Mutating an antibody Fv against a DUF4326 domain-containing protein

The starting design is an antibody Fv that sits on a mostly loop-built surface of a DUF4326 domain-containing protein, with both chains making contact. The structures are model-generated, and every binding effect is predicted from them rather than measured.

Target: MTTTKPRLLNARKVGRPNGPVYIGRPSEWGNPFEAGRDGTRDEVIDKFEEWFRSDPDRVARARRLLRGKDLLCWCAPKRCHGEVLLRIANEE

Starting design: VH: QVQLVQSGAEVKKPGASVKVSCKASGYTFLDYFLNWMRQAPGQGLEWMGWIFTRHRFPTYADKFQGRVTFTLDTSISTAYMELSRLRSDDTAVYYCARTDLVGNGPIPILIWGQGTLVTVSS VL: DVVMTQSPLSLPVTLGQPASISCRSSQSLLDDDGYTFLHWYLQKPGQSPQLLIYEISNRLSGVPDRFSGSGSGTDFTLKISRVEAEDVGVYYCMQTNGYSGTFGQGTKLEIK

Folding the sequences together gives this model.
């Protein structure tokens, strides 16, 4: 069965269906860096990627648990850490 | 059974520090946030902060920033809250509580420890 | 942090009568993405707090339909249509919109 390309979904638009993985706070996938306190929106997303990739166990866990799955956030279609997670989980 | 067992009651003098432990069992310690709350006698609940155990990322409430520290010993599934420079108005029951991370979003169900009375008196 | 203010702090009610508890936040809980994480807990005597309502108005499974939540922005209300003896305790609102959670001071509901 050919899987569709994984998407970043907004919980406001789709609710909380079974299947997609919730990536907002509080969860293991939430961005620990706060816009304002820790930088601009773009800067905290960049900090998130650097921090996330700095630990191979985090990357391996994302590939195991998130690969091929839609991700559920509050922020899409605005740029957010979910785009980083999609990339990390689904890259080769 | 999910269970959080806290250390016993303590009596402290003003200016001292206290360290309360919270030992978790019956679930995967690294998969959940732990909250710390307190409740002074005759008062309401006060959120002190939380920590995601896998990443060791604490968030502290503004009121406690600079006085409270959350730490973990993951080898024994135990969390610690240390509050320094104690004052008499820090007299309270201190609780740890687990936030549920399962499902498609945070339903804020809390599983609580039994509480630890800390009395601060001169 | 967001400050949550409840009123009244003490609420004596006659059995079978309605009760209403107000919760006000120091800033809007409607985030840029349109979500409000405002919850209600009940702490019965001698027990830990238990979740009643999450995200303004969603009753947790097993919570009687006499409990309802409403509100938006900075103003939120928990209503009990007919108070029963088992409803005695301290009611807390809590917000989790920010990077930190905060509770209201609590409202003690008693049967008079």
């Amino acid at each position: 069965m050919t899987t569709t390309k994984p998407r970043l979904l907004n919980a406001r638009k789709v609710g909380r269906p079974n299947g997609p993985v919730y990536i907002g706070r509080p969860s293991e996938w939430g961005n620990p860096f706060e816009a304002g306190r820790d930088g601009t929106r773009d800067e905290v997303i960049d900090k998130f990627e650097e921090w996330f990739r700095s630990d191979p166990d985090r990357v391996a866990r994302a590939r195991r648990l998130l690969r091929g799955k839609d991700l559920l956030c509050w922020c899409a279609p605005k740029r957010c850490h979910g785009e980083v997670l999609l990339r990390i989980a689904n890259e080769e | 059974q999910v269970q959080l067992v806290q250390s016993g009651a303590e009596v402290k003098k003003p200016g001292a520090s206290v360290k309360v432990s919270c030992k978790a069992s019956g679930y995967t310690f690294l998969d959940y946030f732990l909250n710390w709350m307190r409740q002074a006698p005759g008062q309401g609940l006060e959120w002190m902060g939380w920590i995601f155990t896998r990443h060791r990322f604490p968030t502290y409430a503004d009121k406690f920033q600079g006085r409270v520290t959350f730490t973990l010993d993951t080898s024994i599934s135990t969390a610690y809250m240390e509050l320094s420079r104690l004052r008499s108005d820090d007299t309270a029951v201190y609780y740890c509580a687990r936030t549920d991370l399962v499902g498609n979003g945070p339903i804020p169900i809390l599983i609580w420890g039994q509480g630890t009375l800390v009395t601060v008196s001169s | 942090d967001v400050v949550m203010t409840q009123s009244p702090l003490s609420l004596p009610v006659t059995l079978g009568q309605p009760a209403s508890i107000s919760c006000r936040s120091s800033q809007s809980l409607l985030d840029d993405d349109g979500y409000t994480f405002l919850h209600w807990y009940l702490q019965k005597p001698g027990q830990s707090p238990q979740l009643l309502i999450y995200e303004i108005s969603n009753r947790l499974s097993g919570v009687p339909d006499r409990f309802s939540g409403s509100g938006s922005g900075t103003d939120f209300t928990l209503k009990i249509s007919r108070v029963e003896a088992e409803d005695v305790g301290v009611y807390y609102c809590m917000q989790t919109n920010g990077y930190s959670g905060t509770f209201g001071q609590g409202t003690k509901l008693e049967i008079k």

Numbering is sequential along each chain and follows no antibody scheme. Heavy-chain Phe33, Trp50 and Pro106 gather around target Pro26, while heavy-chain Arg54 pairs with target Glu28. Light-chain Tyr35 and Phe37 lie against target Trp74, and light-chain Glu55 pairs with target Arg16. Each candidate is made from, and compared with, the best design so far.

The first candidate is heavy-chain G105I, in CDR-H3, where the glycine only grazes target Arg16 and Tyr22. Per the model, the mutation probably enhances recognition of the target, and it is carried forward. Isoleucine rests against both residues, likely supplying nonpolar surface for the tyrosine ring and the arginine's hydrocarbon stem.

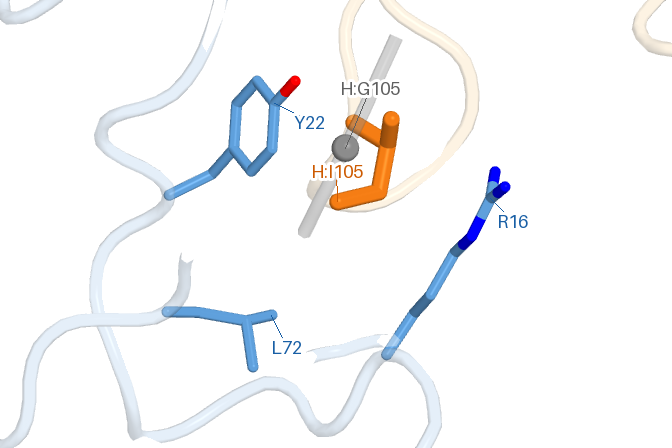
Heavy-chain G105I, with the old residue in gray, the new one in orange, and target Arg16, Tyr22 and Leu72 in blue. In every panel, a dashed line is a polar contact in that particular model; a bond that most other predictions lack is treated as absent in the text.

Next is light-chain D33H/F37Q. Asp33 forms a salt bridge with target Arg41, hydrogen-bonds through its backbone to Arg12, and touches Trp74 and Cys75; Phe37 also meets target Trp74. With this pair, predicted binding suffers, so it is dropped. His33 contacts target Arg12 and Trp74, while Gln37 merely brushes Arg16. Losing the salt bridge, the aromatic contact or both could be responsible.

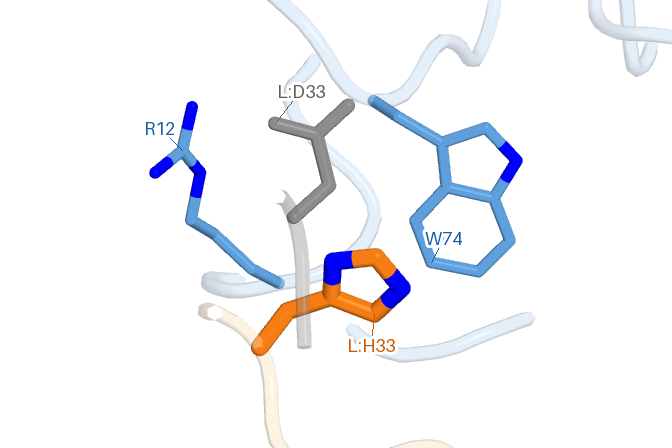
Light-chain D33H beside target Arg12 and Trp74, with the old binder laid onto the new pose.

Heavy-chain I105W replaces the isoleucine lying against target Arg16 and Tyr22. Once it is made, the modelled interaction is strengthened, and this becomes the best design so far. Tryptophan keeps both contacts and extends to target Leu72 and Trp74, suggesting a hydrophobic patch with room for a large ring.

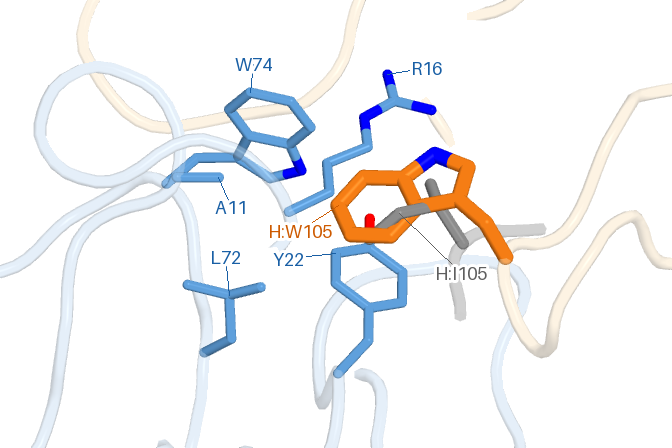
Heavy-chain I105W with target Ala11, Arg16, Tyr22, Leu72 and Trp74.

In CDR-H2, heavy-chain F52M changes a phenylalanine that leans on target Glu28. According to the structural model, binding increases, and the mutation is kept. Methionine only skims target Ser27, Glu28, Gly30 and Pro32, but heavy-chain Phe33 now reaches target Glu28 and heavy-chain His55 hydrogen-bonds to target Arg58. A flexible side chain may let its neighbours settle more closely.

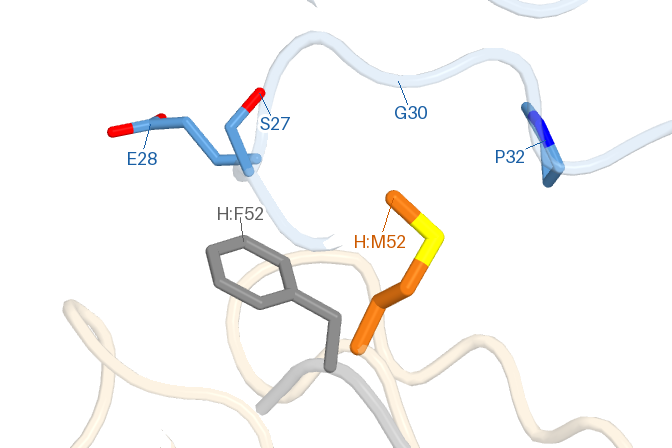
Heavy-chain F52M with target Ser27, Glu28, Gly30 and Pro32.

The next candidate combines heavy-chain W105I with light-chain S100R. Trp105 covers target Ala11, Arg16, Tyr22, Leu72 and Trp74, whereas Ser100 has no consistent partner. The model says the pair probably improves recognition, and both are carried forward. Ile105 retains just target Arg16 and Tyr22. Arg100 forms a salt bridge with target Glu34 and lies against Arg37 despite their like charges, while light-chain Asp1 gains a salt bridge to that same target arginine. The new charge pairs may outweigh the smaller hydrophobic contact, but neither mutation is tested alone here.

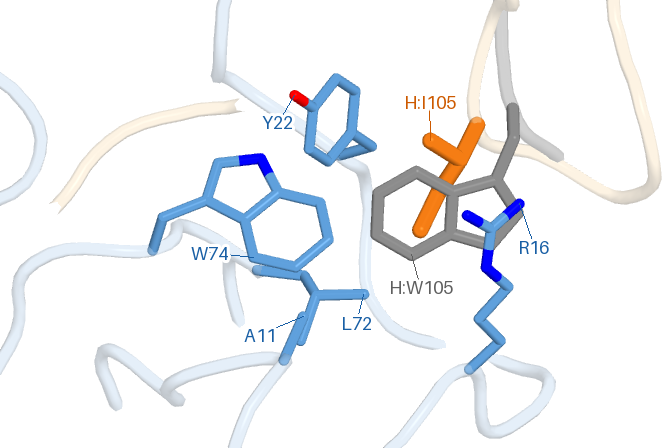
Heavy-chain W105I with target Ala11, Arg16, Tyr22, Leu72 and Trp74.

Heavy-chain M52L alters the methionine, which by now sits against target Glu28 and Pro32. Here predicted binding suffers badly, and Met52 stays. Leucine hardly reaches target Pro32, and heavy-chain His55 loses its hydrogen bond to the target Glu28 backbone. Since both phenylalanine and leucine fare worse than methionine, a slender, unbranched shape probably matters more than hydrophobicity alone.

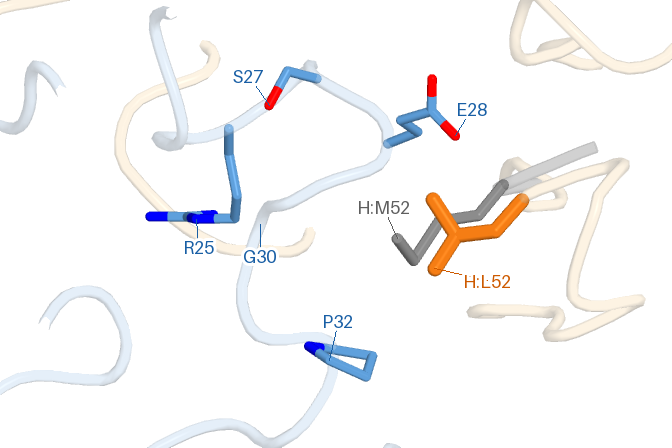
Heavy-chain M52L with target Arg25, Ser27, Glu28, Gly30 and Pro32.

Heavy-chain R54G changes an arginine that pairs with target Glu28 and lies against the like-charged Arg61. Once it is made, the computed interaction is severely undermined, and the candidate is set aside. Glycine makes no lasting contact. The lost salt bridge is a likely cause, and extra loop flexibility may add to the cost.

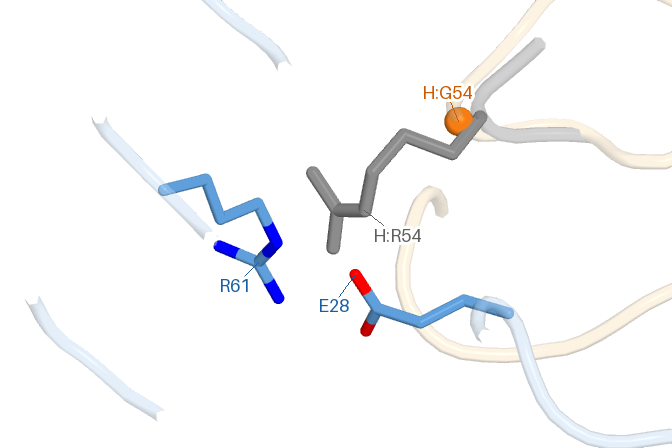
Heavy-chain R54G with target Glu28 and Arg61.

Back in CDR-H3, heavy-chain N104D replaces an asparagine in faint contact with target Pro20 and Tyr22. According to the structural model, this decreases binding, so Asn104 remains. Aspartate is only loosely near target Arg16, Pro17, Asn18 and Tyr22, and the contacts do not clearly explain the decline.

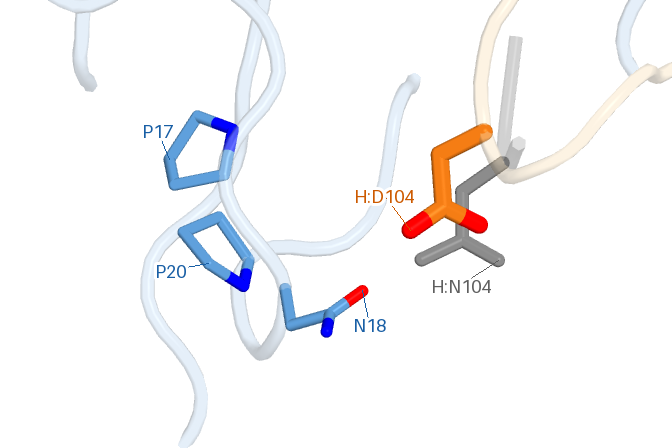
Heavy-chain N104D with target Pro17, Asn18 and Pro20.

Light-chain R100E reverses the charge of the residue that pairs with target Glu34 and touches Arg37. Per the model, it probably impairs recognition, and it is not kept. Glutamate only grazes target Glu34, and the salt bridge between light-chain Asp1 and target Arg37 also disappears. New backbone hydrogen bonds nearby apparently cannot make up for placing one acid beside another.

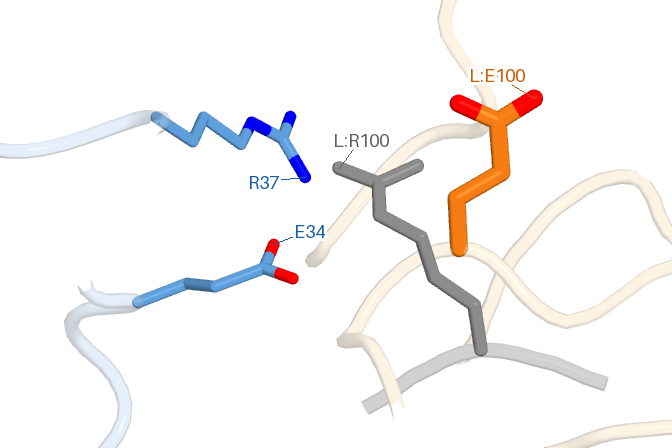
Light-chain R100E with target Glu34 and Arg37.

Light-chain D32Y/T36K changes two CDR-L1 residues near target Arg12: Asp32 hydrogen-bonds to it through the backbone, and Thr36 just brushes it. Predicted binding is essentially unaffected, and the best design so far stands. Tyr32 skims target Asn10, Arg12, Trp74 and Cys75, and Lys36 remains marginal. The backbone of light-chain Asp31 takes over the bond to target Arg12, which may explain the tolerance.

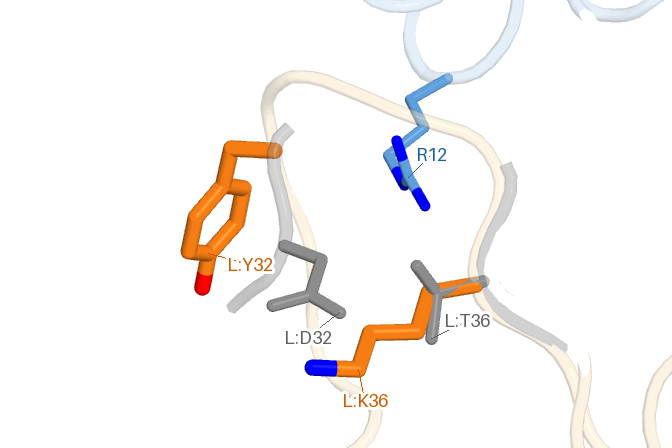
Light-chain D32Y/T36K beside target Arg12, with the old binder laid onto the new pose.

In the same loop, light-chain G34N replaces a glycine whose backbone also hydrogen-bonds to target Arg12. With this change, the modelled interaction is about the same, and Gly34 is retained. Asparagine makes the same bond, so its side chain seems to add little.

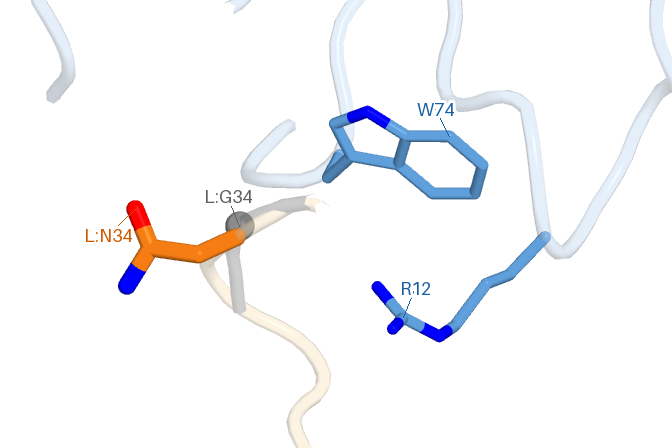
Light-chain G34N with target Arg12 and Trp74.

Another candidate joins heavy-chain F33W with light-chain F37Y. Phe33 lies along target Pro26, Ser27 and Glu28, and Phe37 meets target Trp74. The structural model has binding decreasing sharply, and neither is adopted. Trp33 touches target Pro26 and Ser27 and hydrogen-bonds to their backbone but loses Glu28, while Tyr37 scarcely reaches target Trp74. Either larger ring might fit poorly; added hydrogen bonds evidently do not guarantee a better prediction.

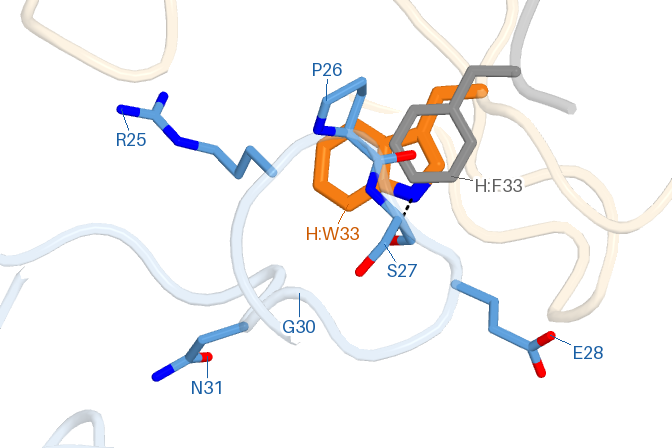
Heavy-chain F33W with target Arg25, Pro26, Ser27, Glu28, Gly30 and Asn31.

Light-chain E55W, in CDR-L2, replaces the glutamate that forms a salt bridge with target Arg16. Per the model, recognition is probably impaired, so Glu55 stays. Tryptophan rests against target Arg16 and Trp74, but that contact seems to be worth less than the charge pair.

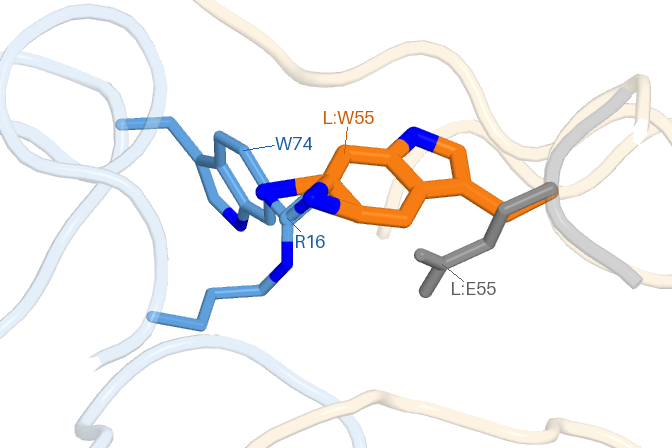
Light-chain E55W with target Arg16 and Trp74.

Light-chain E55F puts a smaller ring in place of the same partner of target Arg16. Predicted binding suffers here too, and the candidate is dropped. Phenylalanine touches target Trp74 and no longer engages Arg16. Both aromatics give up the salt bridge, which points to the negative charge as the useful feature.

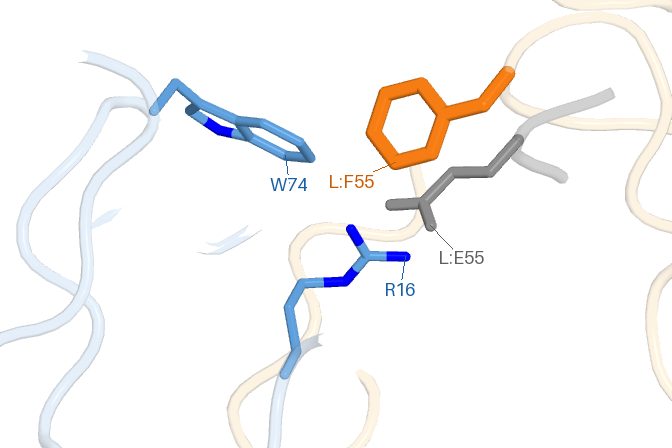
Light-chain E55F with target Arg16 and Trp74.

Heavy-chain R54A returns to the arginine that pairs with target Glu28 and lies beside Arg61. Once it is made, the computed interaction is undermined, and Arg54 is kept. Alanine still touches both target residues but cannot form the salt bridge. That remaining contact, or a less flexible backbone, may be why it costs less than glycine.

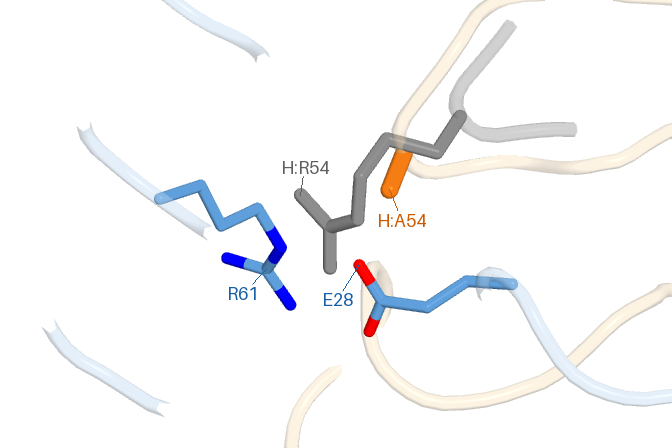
Heavy-chain R54A with target Glu28 and Arg61.

In CDR-L3, light-chain G98A adds a methyl group to a residue whose backbone hydrogen-bonds to target Arg25. According to the structural model, binding is about unchanged, and the mutation is not carried forward. Alanine keeps the bond and nestles against that arginine, which also gains a hydrogen bond from heavy-chain Thr59. There appears to be room for the methyl, though the extra contacts bring no clear benefit.

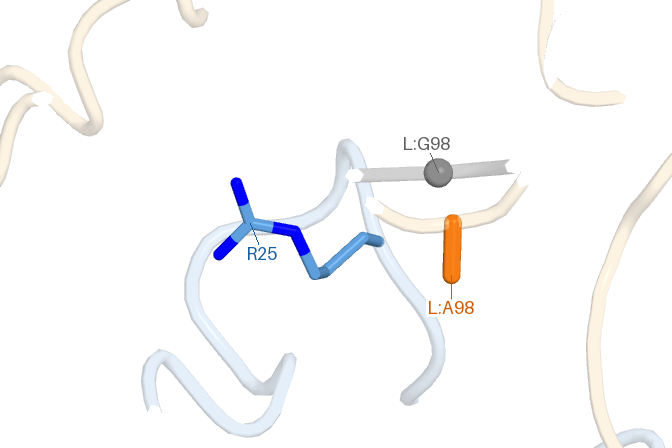
Light-chain G98A with target Arg25.

Heavy-chain W50Y/R54Y changes the tryptophan resting on target Arg25 and Pro26, together with the arginine that meets target Glu28 and Arg61. Per the model, the pair probably impairs recognition greatly, and it is discarded. Tyr50 has no stable contact, and Tyr54 touches only target Arg61. The missing salt bridge fits the other results at position 54, but the share due to each mutation is unknown.

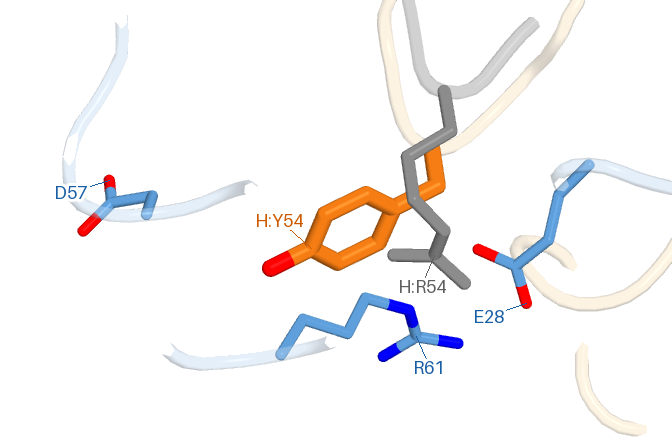
Heavy-chain R54Y with target Glu28, Asp57 and Arg61.

Light-chain Y35L/F37I swaps two aromatics for aliphatic residues. Both rings meet target Trp74, and Tyr35 also touches target Arg25 and Pro26. For this pair, predicted binding is largely unaffected, and the best design so far is unchanged. Leu35 keeps contact with target Trp74, Ile37 disengages, and light-chain Asp33 comes to touch that tryptophan. Light-chain Asn97 also gains a hydrogen bond to target Glu34, so small adjustments may compensate for the lost rings.

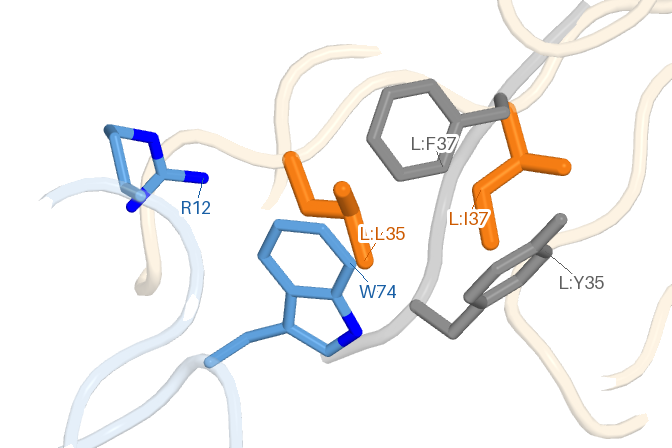
Light-chain Y35L/F37I beside target Arg12 and Trp74, with the old binder laid onto the new pose.

The best design overall is the fifth candidate, which differs from the start by heavy-chain F52M/G105I and light-chain S100R. It is predicted to bind far better than the starting design, and its interface is modelled with confidence.

Final design: VH: QVQLVQSGAEVKKPGASVKVSCKASGYTFLDYFLNWMRQAPGQGLEWMGWIMTRHRFPTYADKFQGRVTFTLDTSISTAYMELSRLRSDDTAVYYCARTDLVGNIPIPILIWGQGTLVTVSS VL: DVVMTQSPLSLPVTLGQPASISCRSSQSLLDDDGYTFLHWYLQKPGQSPQLLIYEISNRLSGVPDRFSGSGSGTDFTLKISRVEAEDVGVYYCMQTNGYRGTFGQGTKLEIK

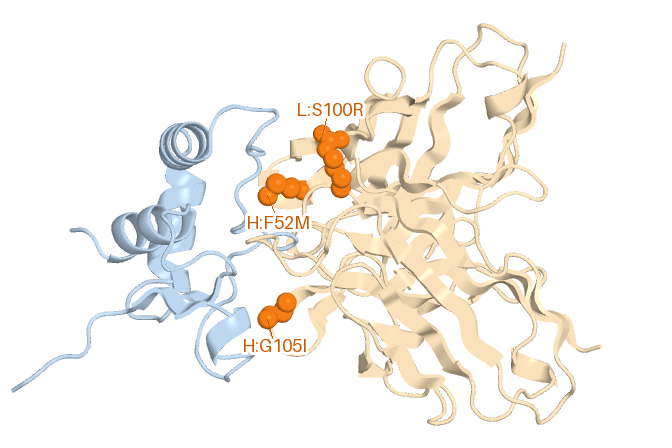
The whole final complex, with the target in pale blue, the binder in pale orange and the side chains that differ from the start as orange spheres.

So what does this target want? The predictions favor a close heavy-chain fit along the target loop from Arg25 to Pro32. That means flexible methionine at heavy-chain 52 rather than leucine or phenylalanine, and arginine at heavy-chain 54 to pair with target Glu28. Heavy-chain Phe33 and Trp50 are sensible to keep around target Pro26, although each is changed only alongside another mutation. At heavy-chain 105, the predictions favor a substantial hydrophobic side chain against target Arg16 and Tyr22: isoleucine serves in the final design, and tryptophan does better in the direct comparison.

On the light chain, they favor complementary charges, with Glu55 facing target Arg16 and Arg100 facing target Glu34. Light-chain positions 32, 34, 35, 36 and 98 tolerate the substitutions tried without clear gain, while the result at 37 varies with the pair of mutations tested. The changes predicted to weaken binding, and so best avoided, are trading those salt bridges for small, aromatic or oppositely charged residues, putting aspartate at heavy-chain 104, making light-chain D33H/F37Q, and enlarging the rings at heavy-chain 33 and light-chain 37 together.